Student: The target is ribosomal-protein-alanine acetyltransferase from Halieaceae: MTLQPLTTAQAEKTLGALYVEETVPTLHFLVGLLSQPHYRAWSLVAEGHALGAIWYQCVEQQAELLDLRVSRGLRRSGYGRTLLKETLSVIGQDDVRTVDLEVRESNVSARSLYGKMGFELTGRRQNYYPLPTGEREDAILMSLTLQATEKLE

The starting minibinder is: MRESFRRIRRRLRRGEPEAAHDELRDLYYEMKAKYEFGTRPPDHRAYNELLREYFELLREIRAELRR

Modelled complex:
Amino acid sequence: MTLQPLTTAQAEKTLGALYVEETVPTLHFLVGLLSQPHYRAWSLVAEGHALGAIWYQCVEQQAELLDLRVSRGLRRSGYGRTLLKETLSVIGQDDVRTVDLEVRESNVSARSLYGKMGFELTGRRQNYYPLPTGEREDAILMSLTLQATEKLE
Amino acid sequence: MRESFRRIRRRLRRGEPEAAHDELRDLYYEMKAKYEFGTRPPDHRAYNELLREYFELLREIRAELRR
Repeated sequence: MTLQPLTTAQAEKTLGALYVEETVPTLHFLVGLLSQPHYRAWSLVAEGHALGAIWYQCVEQQAELLDLRVSRGLRRSGYGRTLLKETLSVIGQDDVRTVDLEVRESNVSARSLYGKMGFELTGRRQNYYPLPTGEREDAILMSLTLQATEKLE
Repeated sequence: MRESFRRIRRRLRRGEPEAAHDELRDLYYEMKAKYEFGTRPPDHRAYNELLREYFELLREIRAELRR
């Protein structure tokens, strides 16, 4: 299993099966962000297959997690935690101090994962996410403070 | 959204970088919601133009906050 960087061309070709569901954010939206220098994406690859992907933005000492996705058949196998853990390690080496995210209030599983990884509640945006009913759901804002990596002079 | 960026820039020029930062954060989430959750395919060019302006203004605000 290896963490591999994604480019626009690779993302559309290698992640299509991972993003077959009509959920947001879509692969098309995410790939469009890669034309901006602040966005990065990694895939978790085993034996030539993409098991998951993670998308994030970094500006100076702050990062934002945009999407963390694992293959539907593998979602309870710890790959999401592995992908997130490895990505946070990479981000920490780039002098990032904080990582922010938004998550649906109802997404108890993701909120639990983020809490176990050290993310803490920082706020709420009311009525942020659309629901199929036409109603809207709050976003929970969470943040992780990364310890500074001491640099040798 | 162009008017929103102009309003935030004016607030920054008036010496209100904390308020400008808060307003820009709200604008950012509004932009994301519009382009990520929209009912039609996102317009990459339009969104990326907005993102360039967002990152430029964010950099300016953060520079003032460090002073």

Tutor: Every structure and binding outcome here comes from computation, with no experimental measurement behind it.

Student: What happens with Y28F, K32A and R66Q in the binder?

Tutor: Computed binding goes down sharply. In the parent, the starting design, Y28 hydrogen-bonds to target Q57 and E64, K32 forms salt bridges with target E64 and E102, and R66 pairs with target E60. The swaps remove the hydroxyl and positive charges involved, a plausible cause, though the candidate has no reliable pose to inspect.

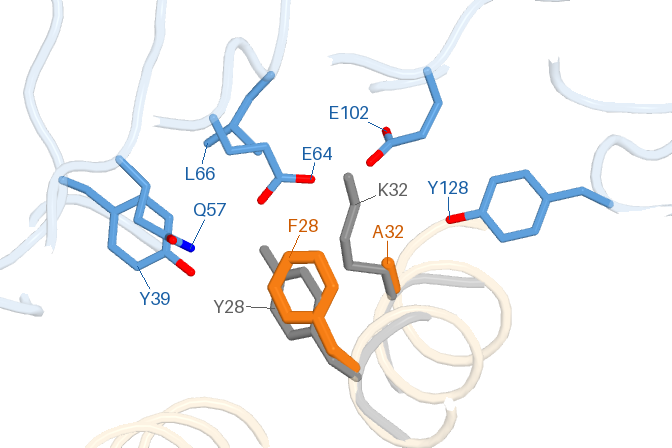
Y28F and K32A are overlaid on the parent's pose near target Q57, E64 and E102, with old side chains gray, new ones orange and target residues blue. Throughout, dashed lines are the polar contacts of just the one model drawn; the discussion ignores those that don't recur across predictions.

Student: How about E36Y, L51H and R59Y?

Tutor: This candidate ranks far lower. Y36 adds contact with target L66, H51 hydrogen-bonds to target Y39 and Q57, and Y59 rests against target V59 and E60. But the binder shifts, and its H44 and N48 lose hydrogen bonds. Local gains may not repay a disturbed fit.

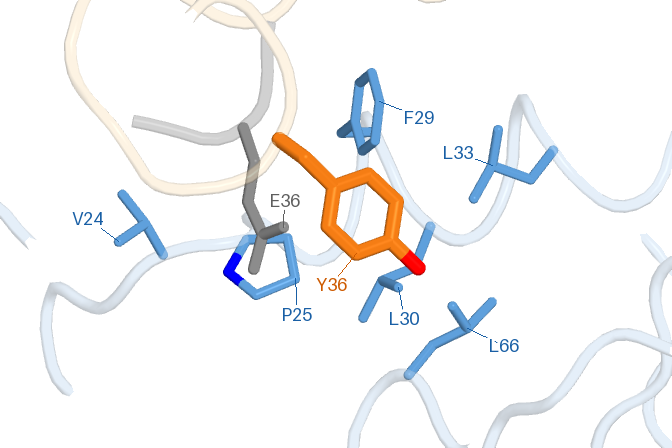
E36Y is shown with target P25, F29 and L66.

Student: And Y29L, K32Y and Y35L?

Tutor: The set is predicted to impair binding severely, leaving no trustworthy pose. Binder Y29 lay against target R125 and Y128, while Y35 only grazed target F29. Losing the Y29 ring or the K32 charge seems the likelier cause.

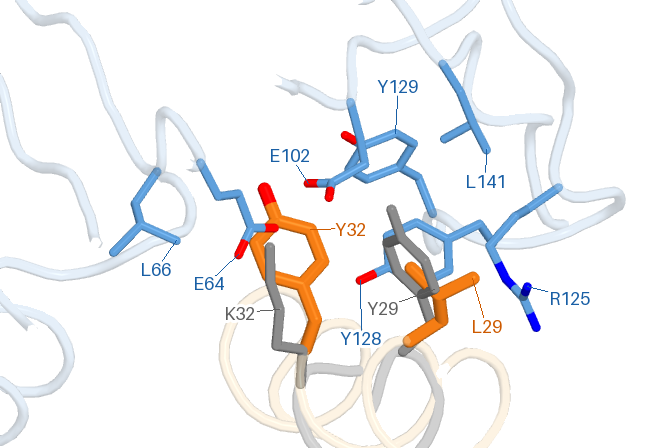
K32Y and Y29L are overlaid on the parent's pose near target E64, E102, R125 and Y128.

Student: What if K32 stays, with Y28F, Y47F and R62N?

Tutor: It ranks much lower, with an uncertain pose. Phenylalanine could preserve Y47's packing on target F29 and L33, but not Y28's hydrogen bonds. Asparagine cannot reproduce R62's salt bridge to target E60. Either polar loss could matter.

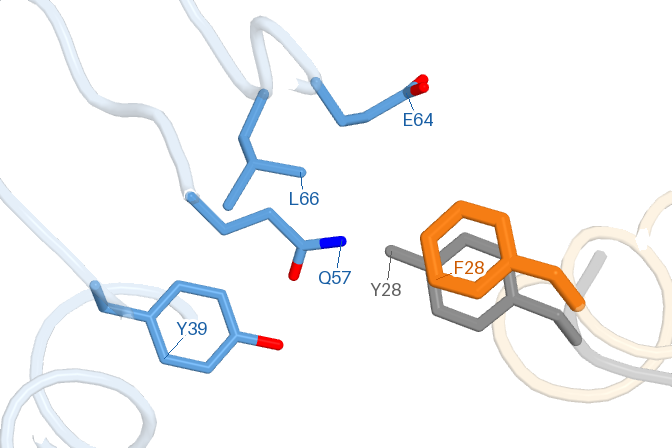
Y28F appears beside target Y39, Q57 and E64.

Student: What do E36L, F37Y and H44L do?

Tutor: Computed binding goes up, and this becomes the parent. In the second helix, L36 keeps contact with target P25 without bringing a charge to that nonpolar ring. Y37 retains target V24, Y128 and Y129, exchanging P130 for P25. In the third helix, L44 gives up hydrogen bonds to target H28 and packs against F29 and G32. A better hydrophobic match may explain the gain, but no swap is tested alone.

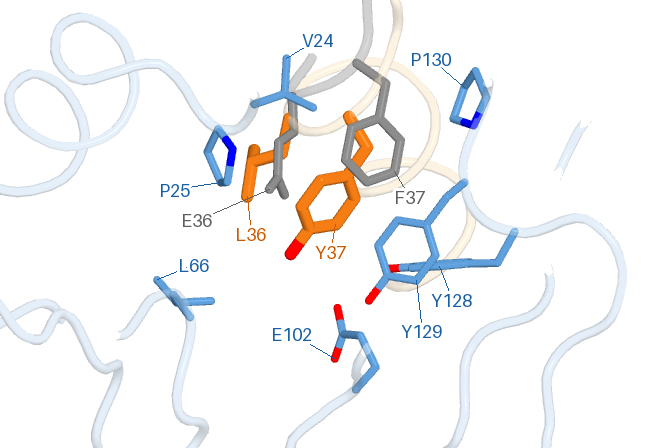
F37Y and E36L are shown with target V24, P25, Y128 and Y129.

Student: On that parent, what about A33K, R62K and R66N?

Tutor: Computed binding is essentially unchanged, so the parent stays. K33 keeps contact with target Y128 and hydrogen-bonds to the N127 backbone, but sits near the like charge of target R136. K62 still bonds to target Q62, while the salt bridges to target E60 disappear. Gains and losses may cancel.

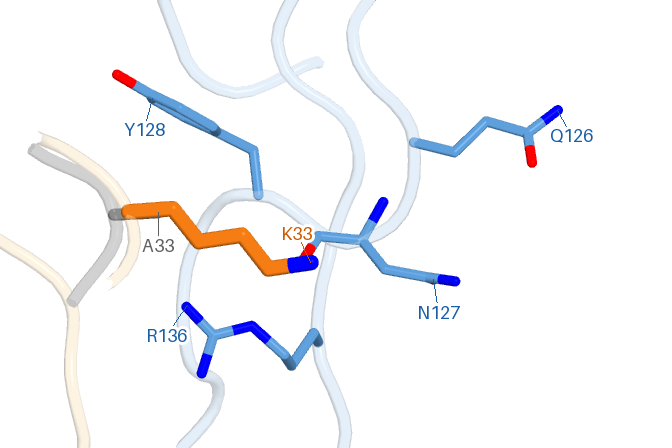
A33K is drawn with target N127, Y128 and R136.

Student: And K32R, G38L and R62F?

Tutor: The ranking falls a long way. R32 keeps the bridge to target E102 and reaches the L65 backbone, but both it and binder Y28 lose their polar links to target E64. F62 replaces polar bonds with packing on target E60 and Q62, and L38 only brushes target V24. Positive charge alone may not suffice at position 32.

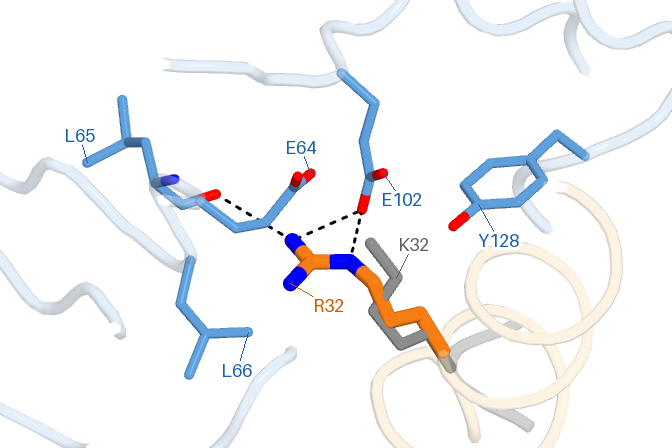
K32R is shown among target E64, L65 and E102.

Student: How do Y28H, K32L and R52Y fare?

Tutor: They are predicted to impair binding greatly, and no dependable pose emerges. Binder R52 had no stable contact to lose. Histidine has less reach than Y28 and leucine lacks K32's charge, so suspicion falls on the links around target E64.

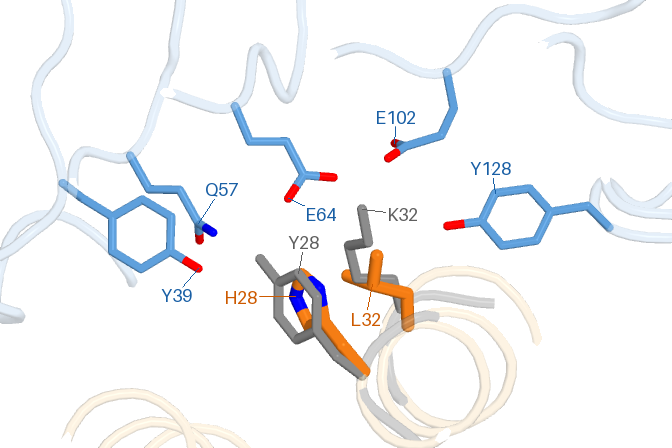
K32L and Y28H are overlaid on the parent's pose near target Q57, E64 and E102.

Student: What about Y37L, L44R and R62H?

Tutor: This one ranks lower. L37 loses target P25, and H62 has a hydrogen bond to target E60 in place of a salt bridge. Binder Y28 also lets go of target Q57. R44 gains a bond to the target's H28 backbone, apparently too little to compensate.

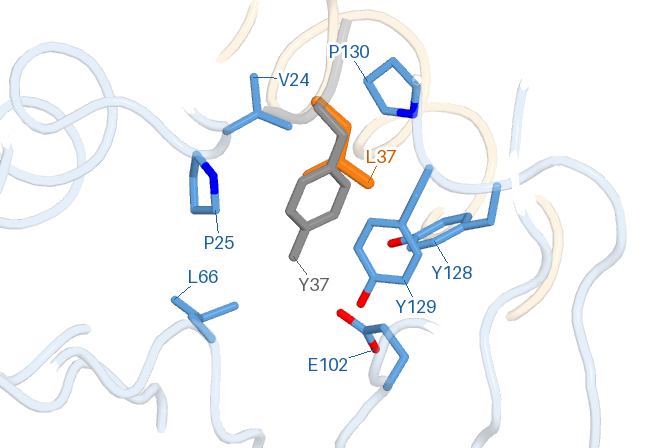
Y37L sits beside target V24, P25, Y128 and Y129.

Student: And N48L, F55I and R59I?

Tutor: These third-helix swaps are predicted to improve binding, and they carry forward as the new parent. L48 trades hydrogen bonds with target Q36 for packing on L33 and Q36. I55 keeps target H38 and V59 while leaving Y39 and Q57. Where R59 had no stable partner, I59 meets target V59 and E60, and binder L58 now touches V59 too. Together, these aliphatic side chains plausibly cover the target's nonpolar patches better.

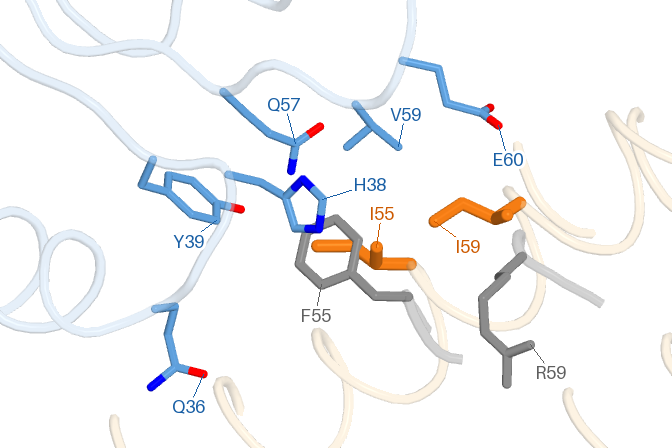
F55I and R59I are shown with target H38, V59 and E60.

Student: From there, what do Y37F, R52Y and L58F give?

Tutor: Computed binding goes down. F37 keeps the same neighbours as tyrosine, and Y52 finds no steady partner. The bulkier F58 spreads from target V59 onto E60 and Q62, perhaps crowding binder R62, which loses its bridge to E60. Binder Y28 also loses its bond to target Q57.

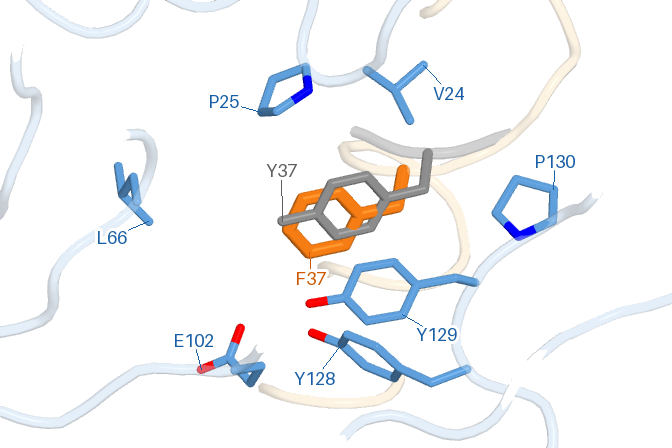
Y37F is drawn with target V24, P25, Y128 and Y129.

Student: How about Y29K, Y35G and Y37E?

Tutor: The candidate ranks far below the parent and has no credible pose. Charges replace the rings that covered target R125, Y128 and L141 at position 29, and target V24, P25, Y128 and Y129 at position 37. Glycine may also destabilize the binder's helix.

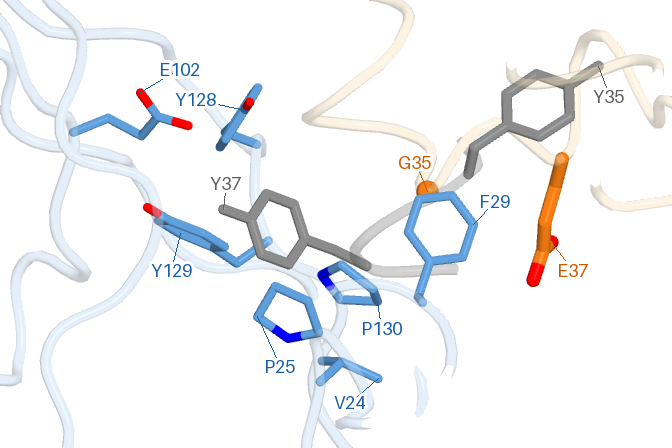
Y37E and Y35G are overlaid on the parent's pose near target V24, F29 and Y129.

Student: And Y37K, L51K and R66H?

Tutor: Predicted binding drops steeply. K37 holds target Y128 and Y129 but loses V24 and P25. K51 stays on target Y39 and bonds to Q57, while binder Y28 loses that partner. H66 drops the bridge to target E60. Lysine probably suits these packing sites poorly.

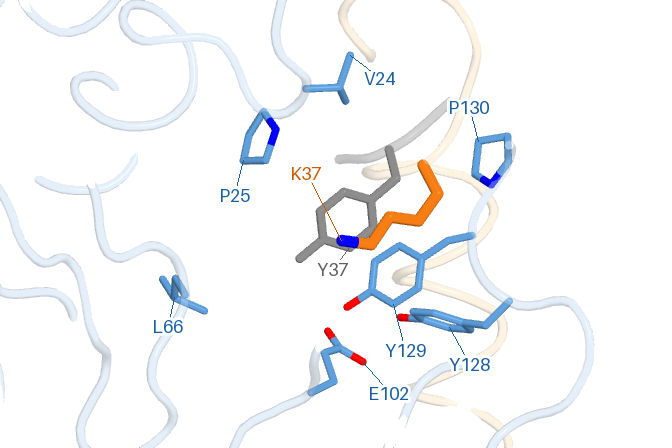
Y37K appears with target V24, P25, Y128 and Y129.

Student: What comes of D26E, Y37V and R52H?

Tutor: They are predicted to impair binding. E26 preserves the salt bridge to target R125, and H52 remains without a stable contact. V37 touches target Y128, Y129 and P130 but loses V24 and P25, suggesting valine is too short to span the site.

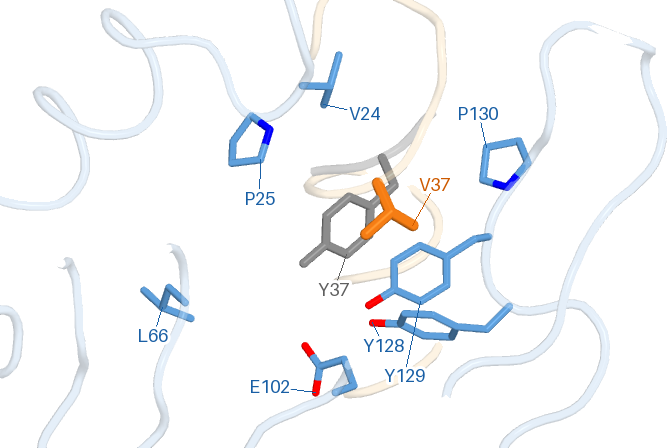
Y37V is shown near target V24, P25, Y129 and P130.

Student: And D26E with Y35R and I55N?

Tutor: That ranks much lower. The bridge to target R125 survives, and R35 just skims target F29, as tyrosine did. Polar N55 keeps target H38 but loses V59, and binder R62 loses its bridge to target E60. Weakening the hydrophobic cluster around V59 is a reasonable explanation.

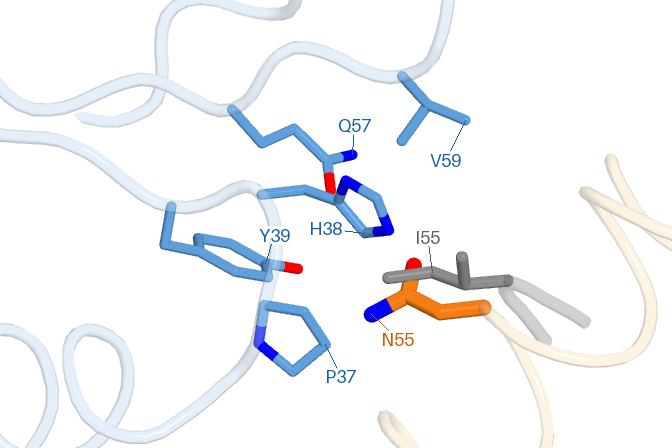
I55N is drawn with target H38 and V59.

Student: What about L36M, P42R and R62Y?

Tutor: Computed binding goes down. M36 packs on target P25 and F29 as leucine does. In the binder's loop, R42 loses proline's contact with target F29. Y62 merely leans on target E60, giving up arginine's salt bridge and hydrogen bonds. Those losses look more relevant than the methionine.

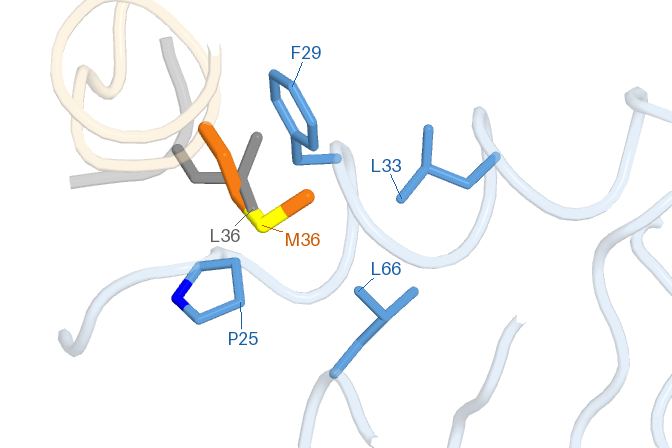
L36M lies beside target P25 and F29.

Student: And Y29W, Y37F and Y47F?

Tutor: The candidate ranks far lower. W29 still covers target R125, Y128 and L141, F47 keeps target F29 and L33, and F37 exchanges target P25 for P130. Such similar contacts do not explain the drop.

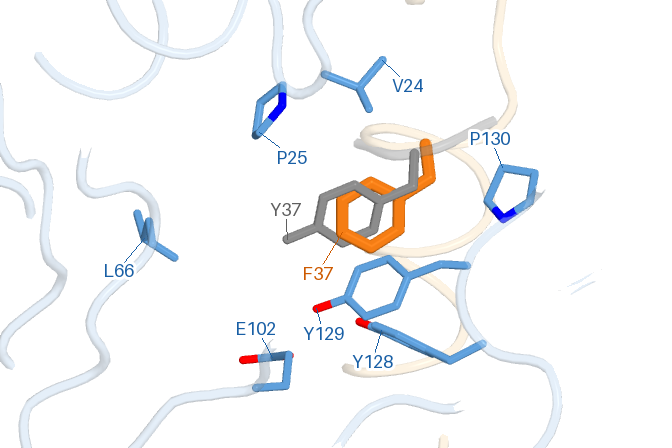
Y37F is shown with target P25, Y128, Y129 and P130.

Student: Which design comes out best overall?

Tutor: The one carrying E36L, F37Y, H44L, N48L, F55I and R59I. It ranks far above the start, with a confidently predicted interface.

Its sequence is: MRESFRRIRRRLRRGEPEAAHDELRDLYYEMKAKYLYGTRPPDLRAYLELLREYIELLIEIRAELRR

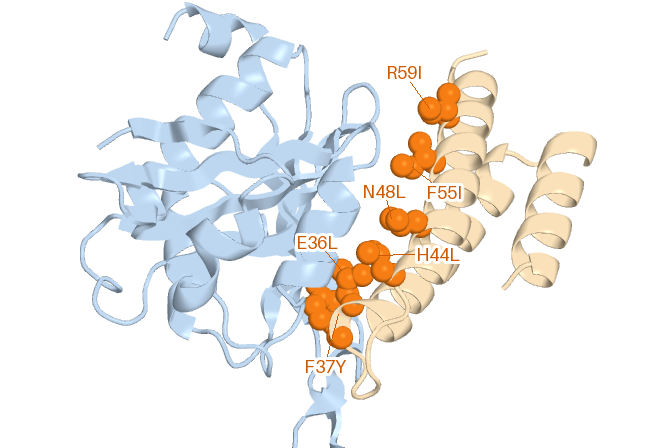
The final complex shows the target in pale blue, the binder in pale orange and the changed side chains as orange spheres.

Student: So what does this target want from a binder?

Tutor: The predictions favor polar anchors flanked by hydrophobic packing, though grouped swaps leave individual contributions uncertain. Binder Y28 and K32 supply a hydroxyl and a positive charge to the target's Q57, E64 and E102. An acid at binder position 26 meets target R125. R62 and R66 pair with target E60, though those bridges can be lost without a net cost in one candidate.

For packing, the predictions favor tyrosines at binder positions 29 and 37 around target Y128, and L36, P42, L44, Y47 and L48 along target P25, F29 and L33. Binder L51 covers target Y39, while I55, L58 and I59 gather around target V59.

They argue against replacing Y28 or K32, putting short or charged side chains at binder position 37, making position 55 polar, or assuming that one aromatic ring can stand in for another.